# Shaping a minibinder against a YCII-related protein

A tryptophan sits on one of the target's helices, its broad ring surrounded by glutamates and small hydrophobic side chains. The target is a YCII-related domain-containing protein from Microbacteriaceae, and the binder is a 68-residue design with two helices.

Target sequence: MTDTELWHLLIHTPGPLADPAVPFEQASWYPLHRKLHIRLAEAGYLIASGPLPGRPGAVQTLVRGADTEELSWVATELDRAVVDGFLEVEIVPWAIADSMFDFDDEDDDEDVQPGGGQ

Starting binder: SPFDGMNEEQLREAFHEMMRQVFRVFFLKAKAMKASSEEAKRELVEEANRVLEQVQELFKKLFEEVRQ

Computed backbone of the complex, before any changes:
């Protein structure tokens, strides 16, 4: 038994209605997809997100702390970009054994530091 | 940071806890919309309402911390 933390990698790729010639962040549906990132960030689940520079149309999002079933429903049924066919999403659970980041300690303690945090 | 004083970490964590419960409400409502029976839908809606009550309690706690 390993002492690991469950993360999720969200892999977004173009859906059937996406224009593959248009960069992801320039697409008209991008603001709809951004709501997912806002929900993840507000819950404290968002680690990082962004396009892959060498793979147009592909976006990766790293998530920690979210329940797999809850994340699946929110990332599919409540992401209009996915529902409307502009994006496809694969949700990959990832059991993290080693990380340079300690989000539970660093996130909580960083904002308490004298000088008002960030 | 807009937070002054010793409780900034506590306020941030309380906000995140509240928003984690909101995230769960989103999940429950999505699942209720796709429920296969009226009984299953009712159970999911009732659970969502119970979680919303928890959100309200967390909001009150956060509001009291900010006022003090």

Every structure and every change in binding here is computed rather than measured. Each trial makes substitutions in the binder and compares the result with the reference, the best design so far.

Trial 1. The binder's Phe15, on the first helix, rests against the target's Glu42. How does F15M change affinity? Prediction: it probably lowers it. The variant has no reliable placement on the target. A flexible methionine may cover the glutamate's carbon chain less well than a flat ring.

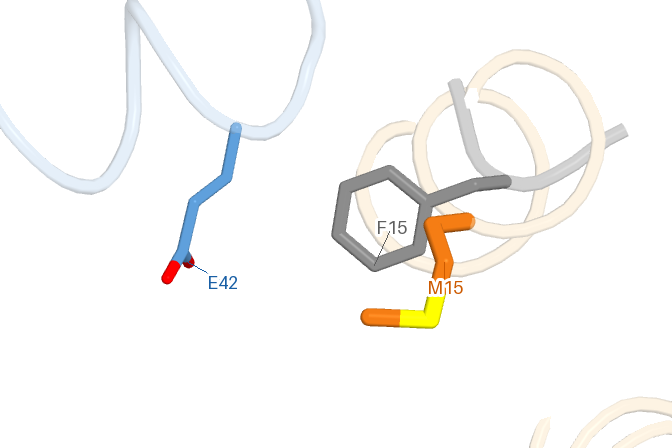
F15M beside the target's Glu42, with the old side chain gray, the new one orange and target residues blue. Throughout, dashed lines are the polar contacts of just the one model drawn; the text follows the consensus of the predictions, so the two can differ.

Trial 2. The binder's Glu65, on the second helix, makes no lasting target contact. Could E65K cost the binder some grip? Prediction: no, the grip stays about as before, and the reference stands. Lys65 also stays clear of the target, which probably explains why the charge reversal matters little, although the binder's Phe15 loses its contact.

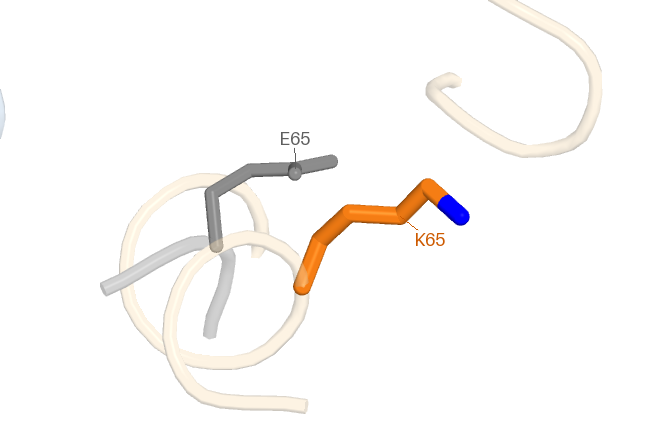
E65K, with no target residue near enough to draw.

Trial 3. The binder's His16 hydrogen-bonds to the backbone of the target's Glu42 and touches Gly44, while its Met19 leans on that same glutamate. Do H16L and M19L make a weaker binder? Prediction: yes, much weaker. No dependable bound arrangement emerges. Leucine cannot supply histidine's hydrogen bond and is shorter than methionine, so either substitution could be responsible.

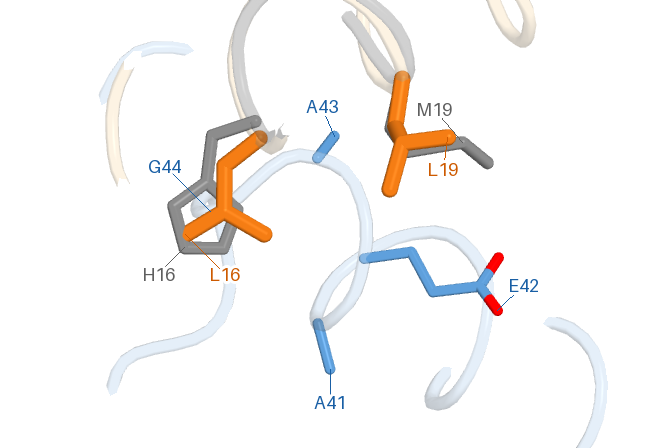
H16L and M19L laid onto the reference pose, near the target's Ala41, Glu42, Ala43 and Gly44.

Trial 4. The binder's Glu9 lies near a like charge, the target's Asp108, and its Phe15 meets the target's Glu42. What do E9L and F15L do to affinity? Prediction: they probably lower it sharply. The binder's position becomes uncertain. Any relief from charge repulsion may be outweighed by losing the ring at 15, though the effects are not separated.

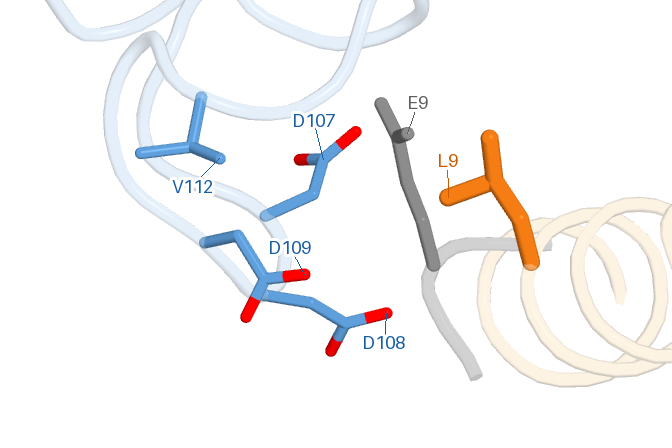
E9L near the target's Asp107, Asp108, Asp109 and Val112.

Trial 5. The binder's Phe3, in a loop, has no steady target partner, while its Phe27 lies against the target's Glu69, Glu70 and Trp73. Could F3H and F27L loosen the grip? Prediction: yes, greatly. The complex cannot be modelled with confidence. Leucine may be too small to span those three target residues, but F3H could also disturb the binder itself.

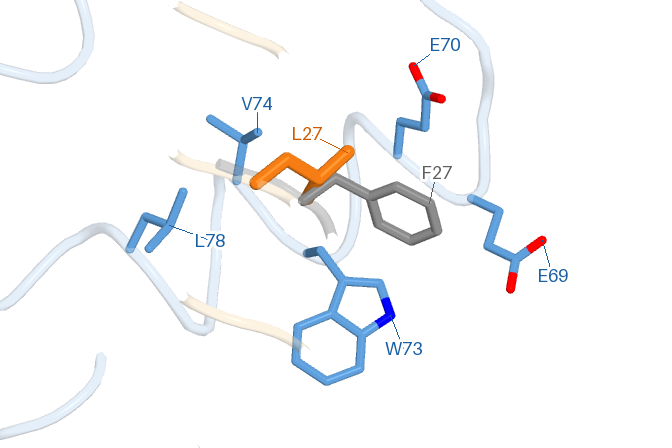
F27L among the target's Glu69, Glu70, Trp73, Val74 and Leu78.

Trial 6. The binder's Phe23 nestles among the target's Arg39, Leu40, Ala43, Tyr45, Glu70, Leu71 and Val74, one helical turn from the binder's Phe27. Is the binder weaker with F23L and F27Y? Prediction: not weaker but stronger, and both substitutions enter the reference. Leu23 reaches only the target's Arg39, Tyr45 and Val74. Tyr27 keeps the old ring's contacts and adds a hydrogen bond to the target's Glu69, a plausible source of the gain, though neither substitution is tested alone.

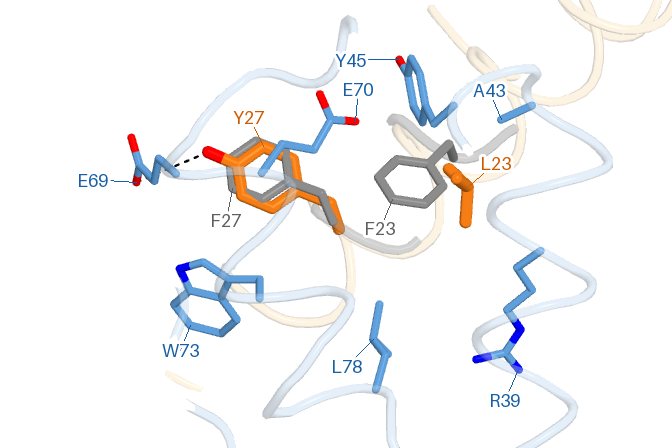
F23L and F27Y with the target's Arg39, Ala43, Tyr45, Glu69, Glu70, Trp73 and Leu78.

Trial 7. Like its Tyr27, the binder's Lys31 touches the target's Trp73 and pairs with Glu69, in this case through a salt bridge. How do Y27K and K31F affect affinity? Prediction: they probably reduce it greatly. No trustworthy pose remains. The pair retains a ring and a positive charge, but exchanging their places may leave each out of reach of its partners.

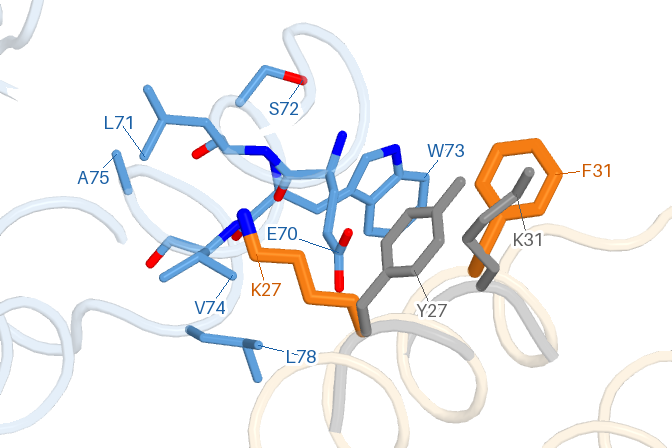
Y27K and K31F laid onto the reference pose, beside the target's Glu70 through Ala75 and Leu78.

Trial 8. The binder's Met19 touches the target's Glu42, and its loop residue Lys34 lies on the target's Trp73 and forms a salt bridge with Glu77. Could M19R and K34N cost some grip? Prediction: yes, a great deal. The binder finds no clear seat. Asparagine cannot keep the salt bridge, and arginine may fit poorly despite the nearby acid, but the shares are unknown.

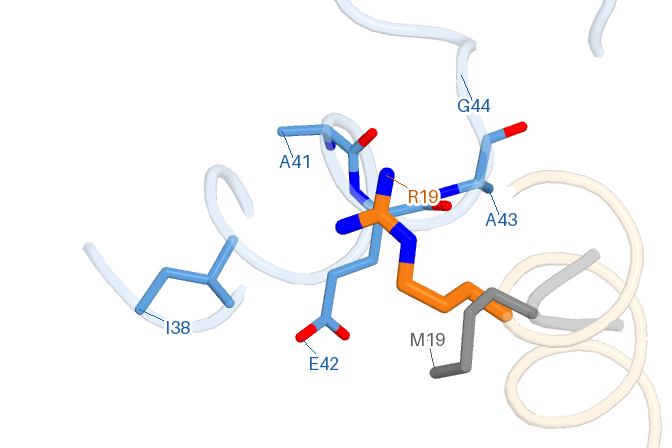
M19R laid onto the reference pose, near the target's Ile38, Ala41, Glu42, Ala43 and Gly44.

Trial 9. The binder's Phe15 covers the target's Glu42, while its small Ala30 sits against the target's Trp73 and Leu78. Would F15N and A30L weaken binding? Prediction: yes, severely. The docking becomes unreliable. Asparagine gives up the ring at one end of the helix, and leucine may crowd the other.

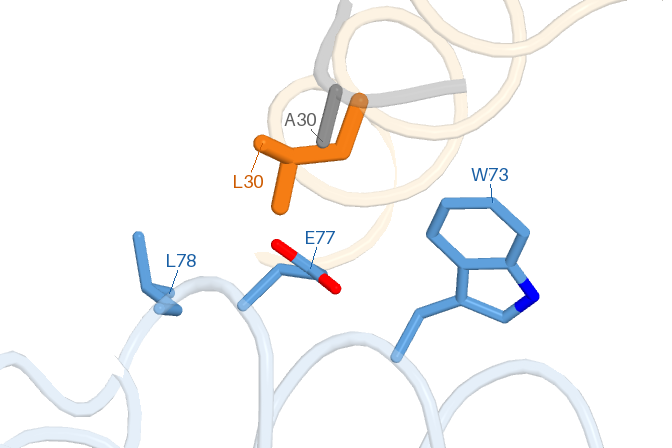
A30L beside the target's Trp73, Glu77 and Leu78.

Trial 10. A30M alone changes the binder's alanine facing the target's Trp73 and Leu78. What happens to affinity? Prediction: it probably falls. Again there is no convincing pose. Together with the leucine variant, this suggests that position 30 has little room even for a flexible side chain.

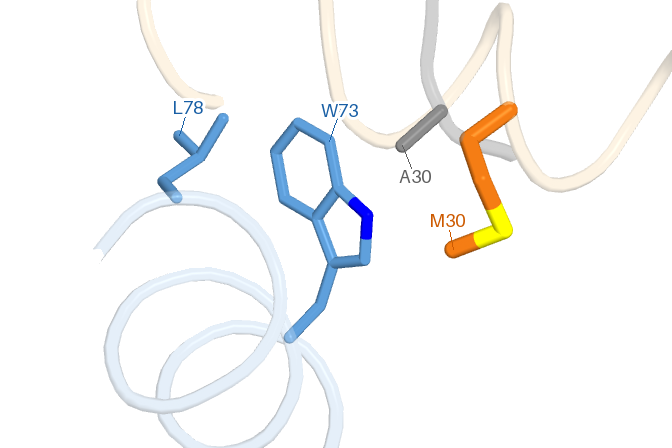
A30M beside the target's Trp73 and Leu78.

Trial 11. The binder's Arg24 forms a salt bridge with the target's Glu70, and its Tyr27 hydrogen-bonds to the target's Glu69. Could R24V and Y27F loosen the hold? Prediction: yes, by a lot. The bound geometry is left unresolved. Both polar links to these glutamates are removed at once. Phe27 is present in the starting design, so the loss may depend on R24V or on the combination.

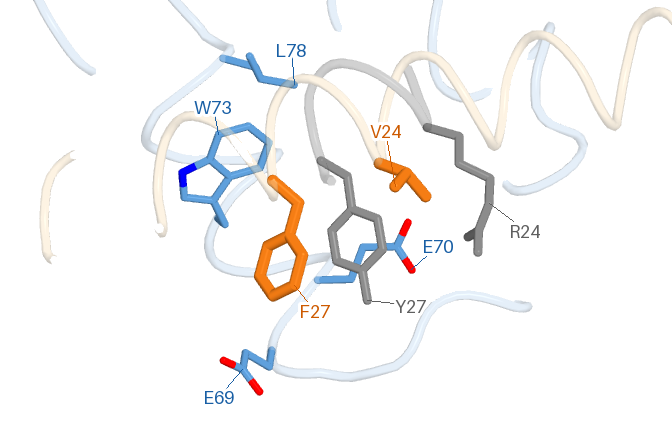
R24V and Y27F with the target's Glu69, Glu70, Trp73 and Leu78.

Trial 12. The binder's Phe15 and His16 meet the target's Glu42 to Gly44, with the histidine bonding to the backbone. Do F15Y and H16Y make a weaker binder? Prediction: not weaker, just about equivalent, so the reference stays. Tyr15 still touches the target's Glu42, and Tyr16 covers the target's Glu42, Ala43 and Gly44 without the hydrogen bond. The binder's Glu9 also comes near the target's like-charged Asp107. Keeping rings at both positions may preserve enough of the fit.

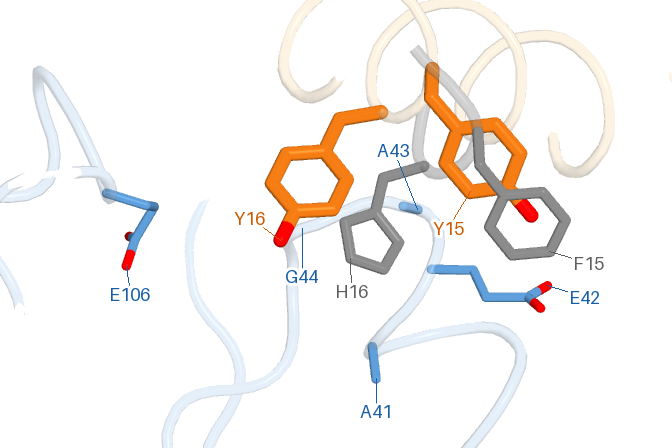
F15Y and H16Y near the target's Ala41, Glu42, Ala43, Gly44 and Glu106.

Trial 13. Y27K alone replaces the binder's ring against the target's Glu69, Glu70 and Trp73. How does affinity respond? Prediction: it probably drops steeply. The variant has no credible placement. Lysine complements the glutamates in charge, but apparently cannot replace a broad ring beside the tryptophan. This substitution alone could account for the loss in trial 7.

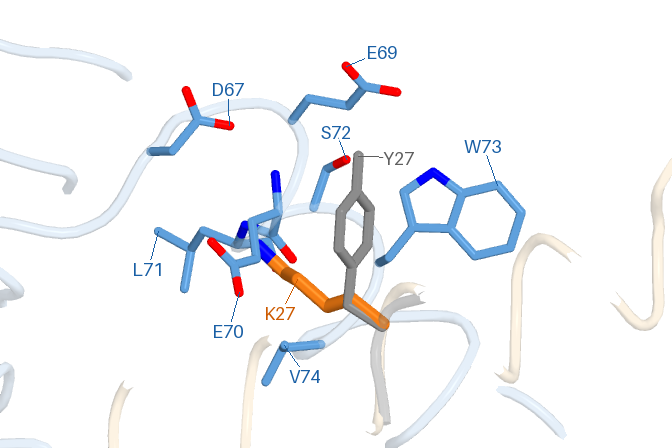
Y27K laid onto the reference pose, near the target's Asp67 and Glu69 through Val74.

Trial 14. The binder's Phe26 rests on the target's Leu78. Could F26A cost some grip? Prediction: no, the grip tightens, and this becomes the reference. Ala26 only grazes that leucine, so the contacts do not explain the gain. Perhaps the bulky ring keeps the helix from settling comfortably.

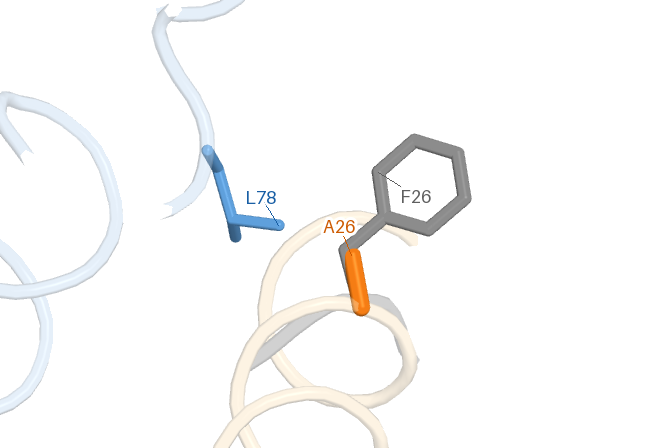
F26A beside the target's Leu78.

Trial 15. The binder's Leu23 touches the target's Arg39, Tyr45 and Val74, while its Val25 has no steady target contact. Do L23F and V25E weaken the binder? Prediction: no, it is much stronger, and both are carried forward. Phe23 keeps those contacts and adds the target's Ala43 and Leu78, while Glu25 stays off the interface. The pose shifts: the binder's His16 gains a hydrogen bond to the backbone of the target's Gly44, and its Met19 reaches the target's Arg39. Meanwhile the binder's Lys31 and Lys34 leave the target's Trp73. Fuller packing at 23 is a likely reason, though V25E could help indirectly.

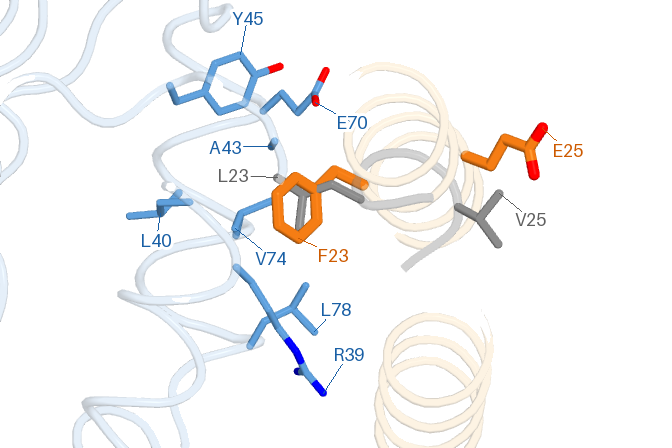
L23F and V25E, with the target's Arg39, Leu40, Ala43, Tyr45, Glu70, Val74 and Leu78.

Trial 16. The binder's Tyr27 still lies along the target's Glu69, Glu70 and Trp73, hydrogen-bonded to the first. How does Y27H change affinity? Prediction: it probably lowers it greatly. No well-defined complex results. Histidine is aromatic and can form hydrogen bonds, but it may be too short and polar to cover the same surface.

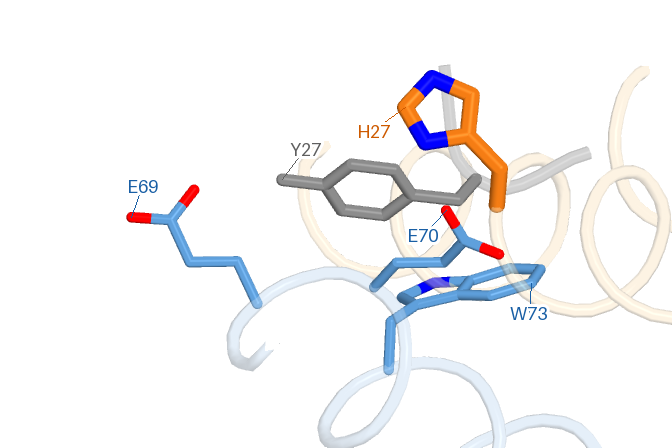
Y27H laid onto the reference pose, beside the target's Glu69, Glu70 and Trp73.

Trial 17. The binder's Phe23 sits among the target's Arg39, Ala43, Tyr45, Val74 and Leu78, and its Gln54, on the second helix, has no regular target partner. Could F23L and Q54K loosen the grip? Prediction: yes, substantially. Leu23 merely brushes the pocket, and Lys54 makes no steady contact. The pose moves, undoing the contacts the binder's His16 and Met19 gain in trial 15. An underfilled pocket seems likely, although Q54K is not ruled out. If so, the gain in trial 6 may come despite the leucine.

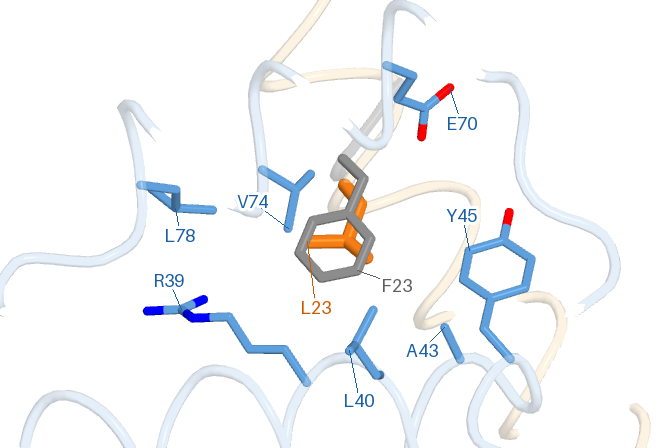
F23L among the target's Arg39, Leu40, Ala43, Tyr45, Glu70, Val74 and Leu78.

Trial 18. The binder's Arg20 lies against the target's Ala43 and Tyr45 and hydrogen-bonds to that alanine's backbone. Does R20L make a weaker binder? Prediction: yes, weaker. Leu20 keeps only the tyrosine contact, and the binder's His16 loses its bond to the target's Gly44. A new salt bridge from the binder's Glu53 to the target's Lys35 apparently does not make up for those lost backbone bonds.

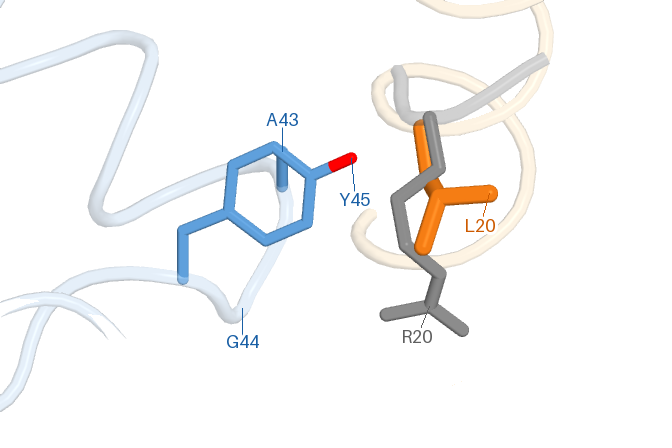
R20L beside the target's Ala43, Gly44 and Tyr45.

The best design comes from trial 15. It differs from the start by V25E, F26A and F27Y, and is predicted to bind far better, with a confidently modelled interface.

Final binder: SPFDGMNEEQLREAFHEMMRQVFREAYLKAKAMKASSEEAKRELVEEANRVLEQVQELFKKLFEEVRQ

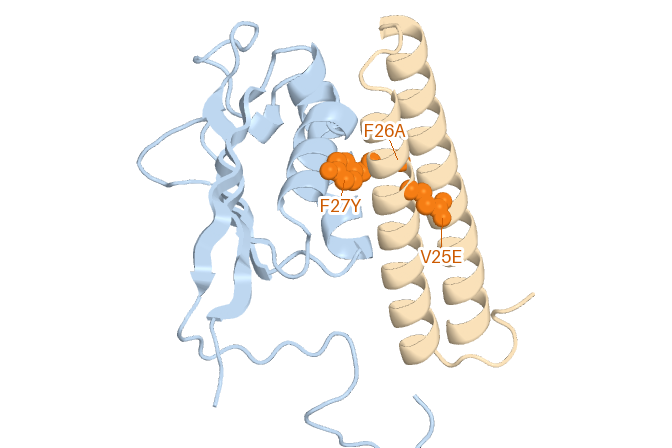
The final complex, with the target pale blue, the binder pale orange and side chains that differ from the start as orange spheres.

For this target, the predictions favor two large rings on the binder's first helix. Phenylalanine at 23 fills the pocket formed by the target's Arg39, Ala43, Tyr45, Val74 and Leu78. Tyrosine at 27 lies against the target's Trp73 and bonds to Glu69. Between and beyond these rings, small side chains are favored, with alanines at 26 and 30 facing the tryptophan.

Near the target's Glu42 to Gly44, the predictions favor rings at binder positions 15 and 16, and an arginine at 20 that can reach the backbone. The binder's Met19 is worth keeping, as are its Arg24 and Lys31, which pair with the target's Glu70 and Glu69, though none of the three is changed alone. The second helix adds untested contacts: the binder's Leu44 meets the target's Trp73, and its Asn49, Leu52 and Gln56 gather around the target's Arg39.

The predictions argue against bulk at 26 or 30, dropping the ring at 15, shortening Arg20 to leucine and, in the final setting, probably leucine at 23. They also disfavor lysine or histidine at 27, where matching the target's charge or offering a hydrogen bond appears no substitute for fitting its shape.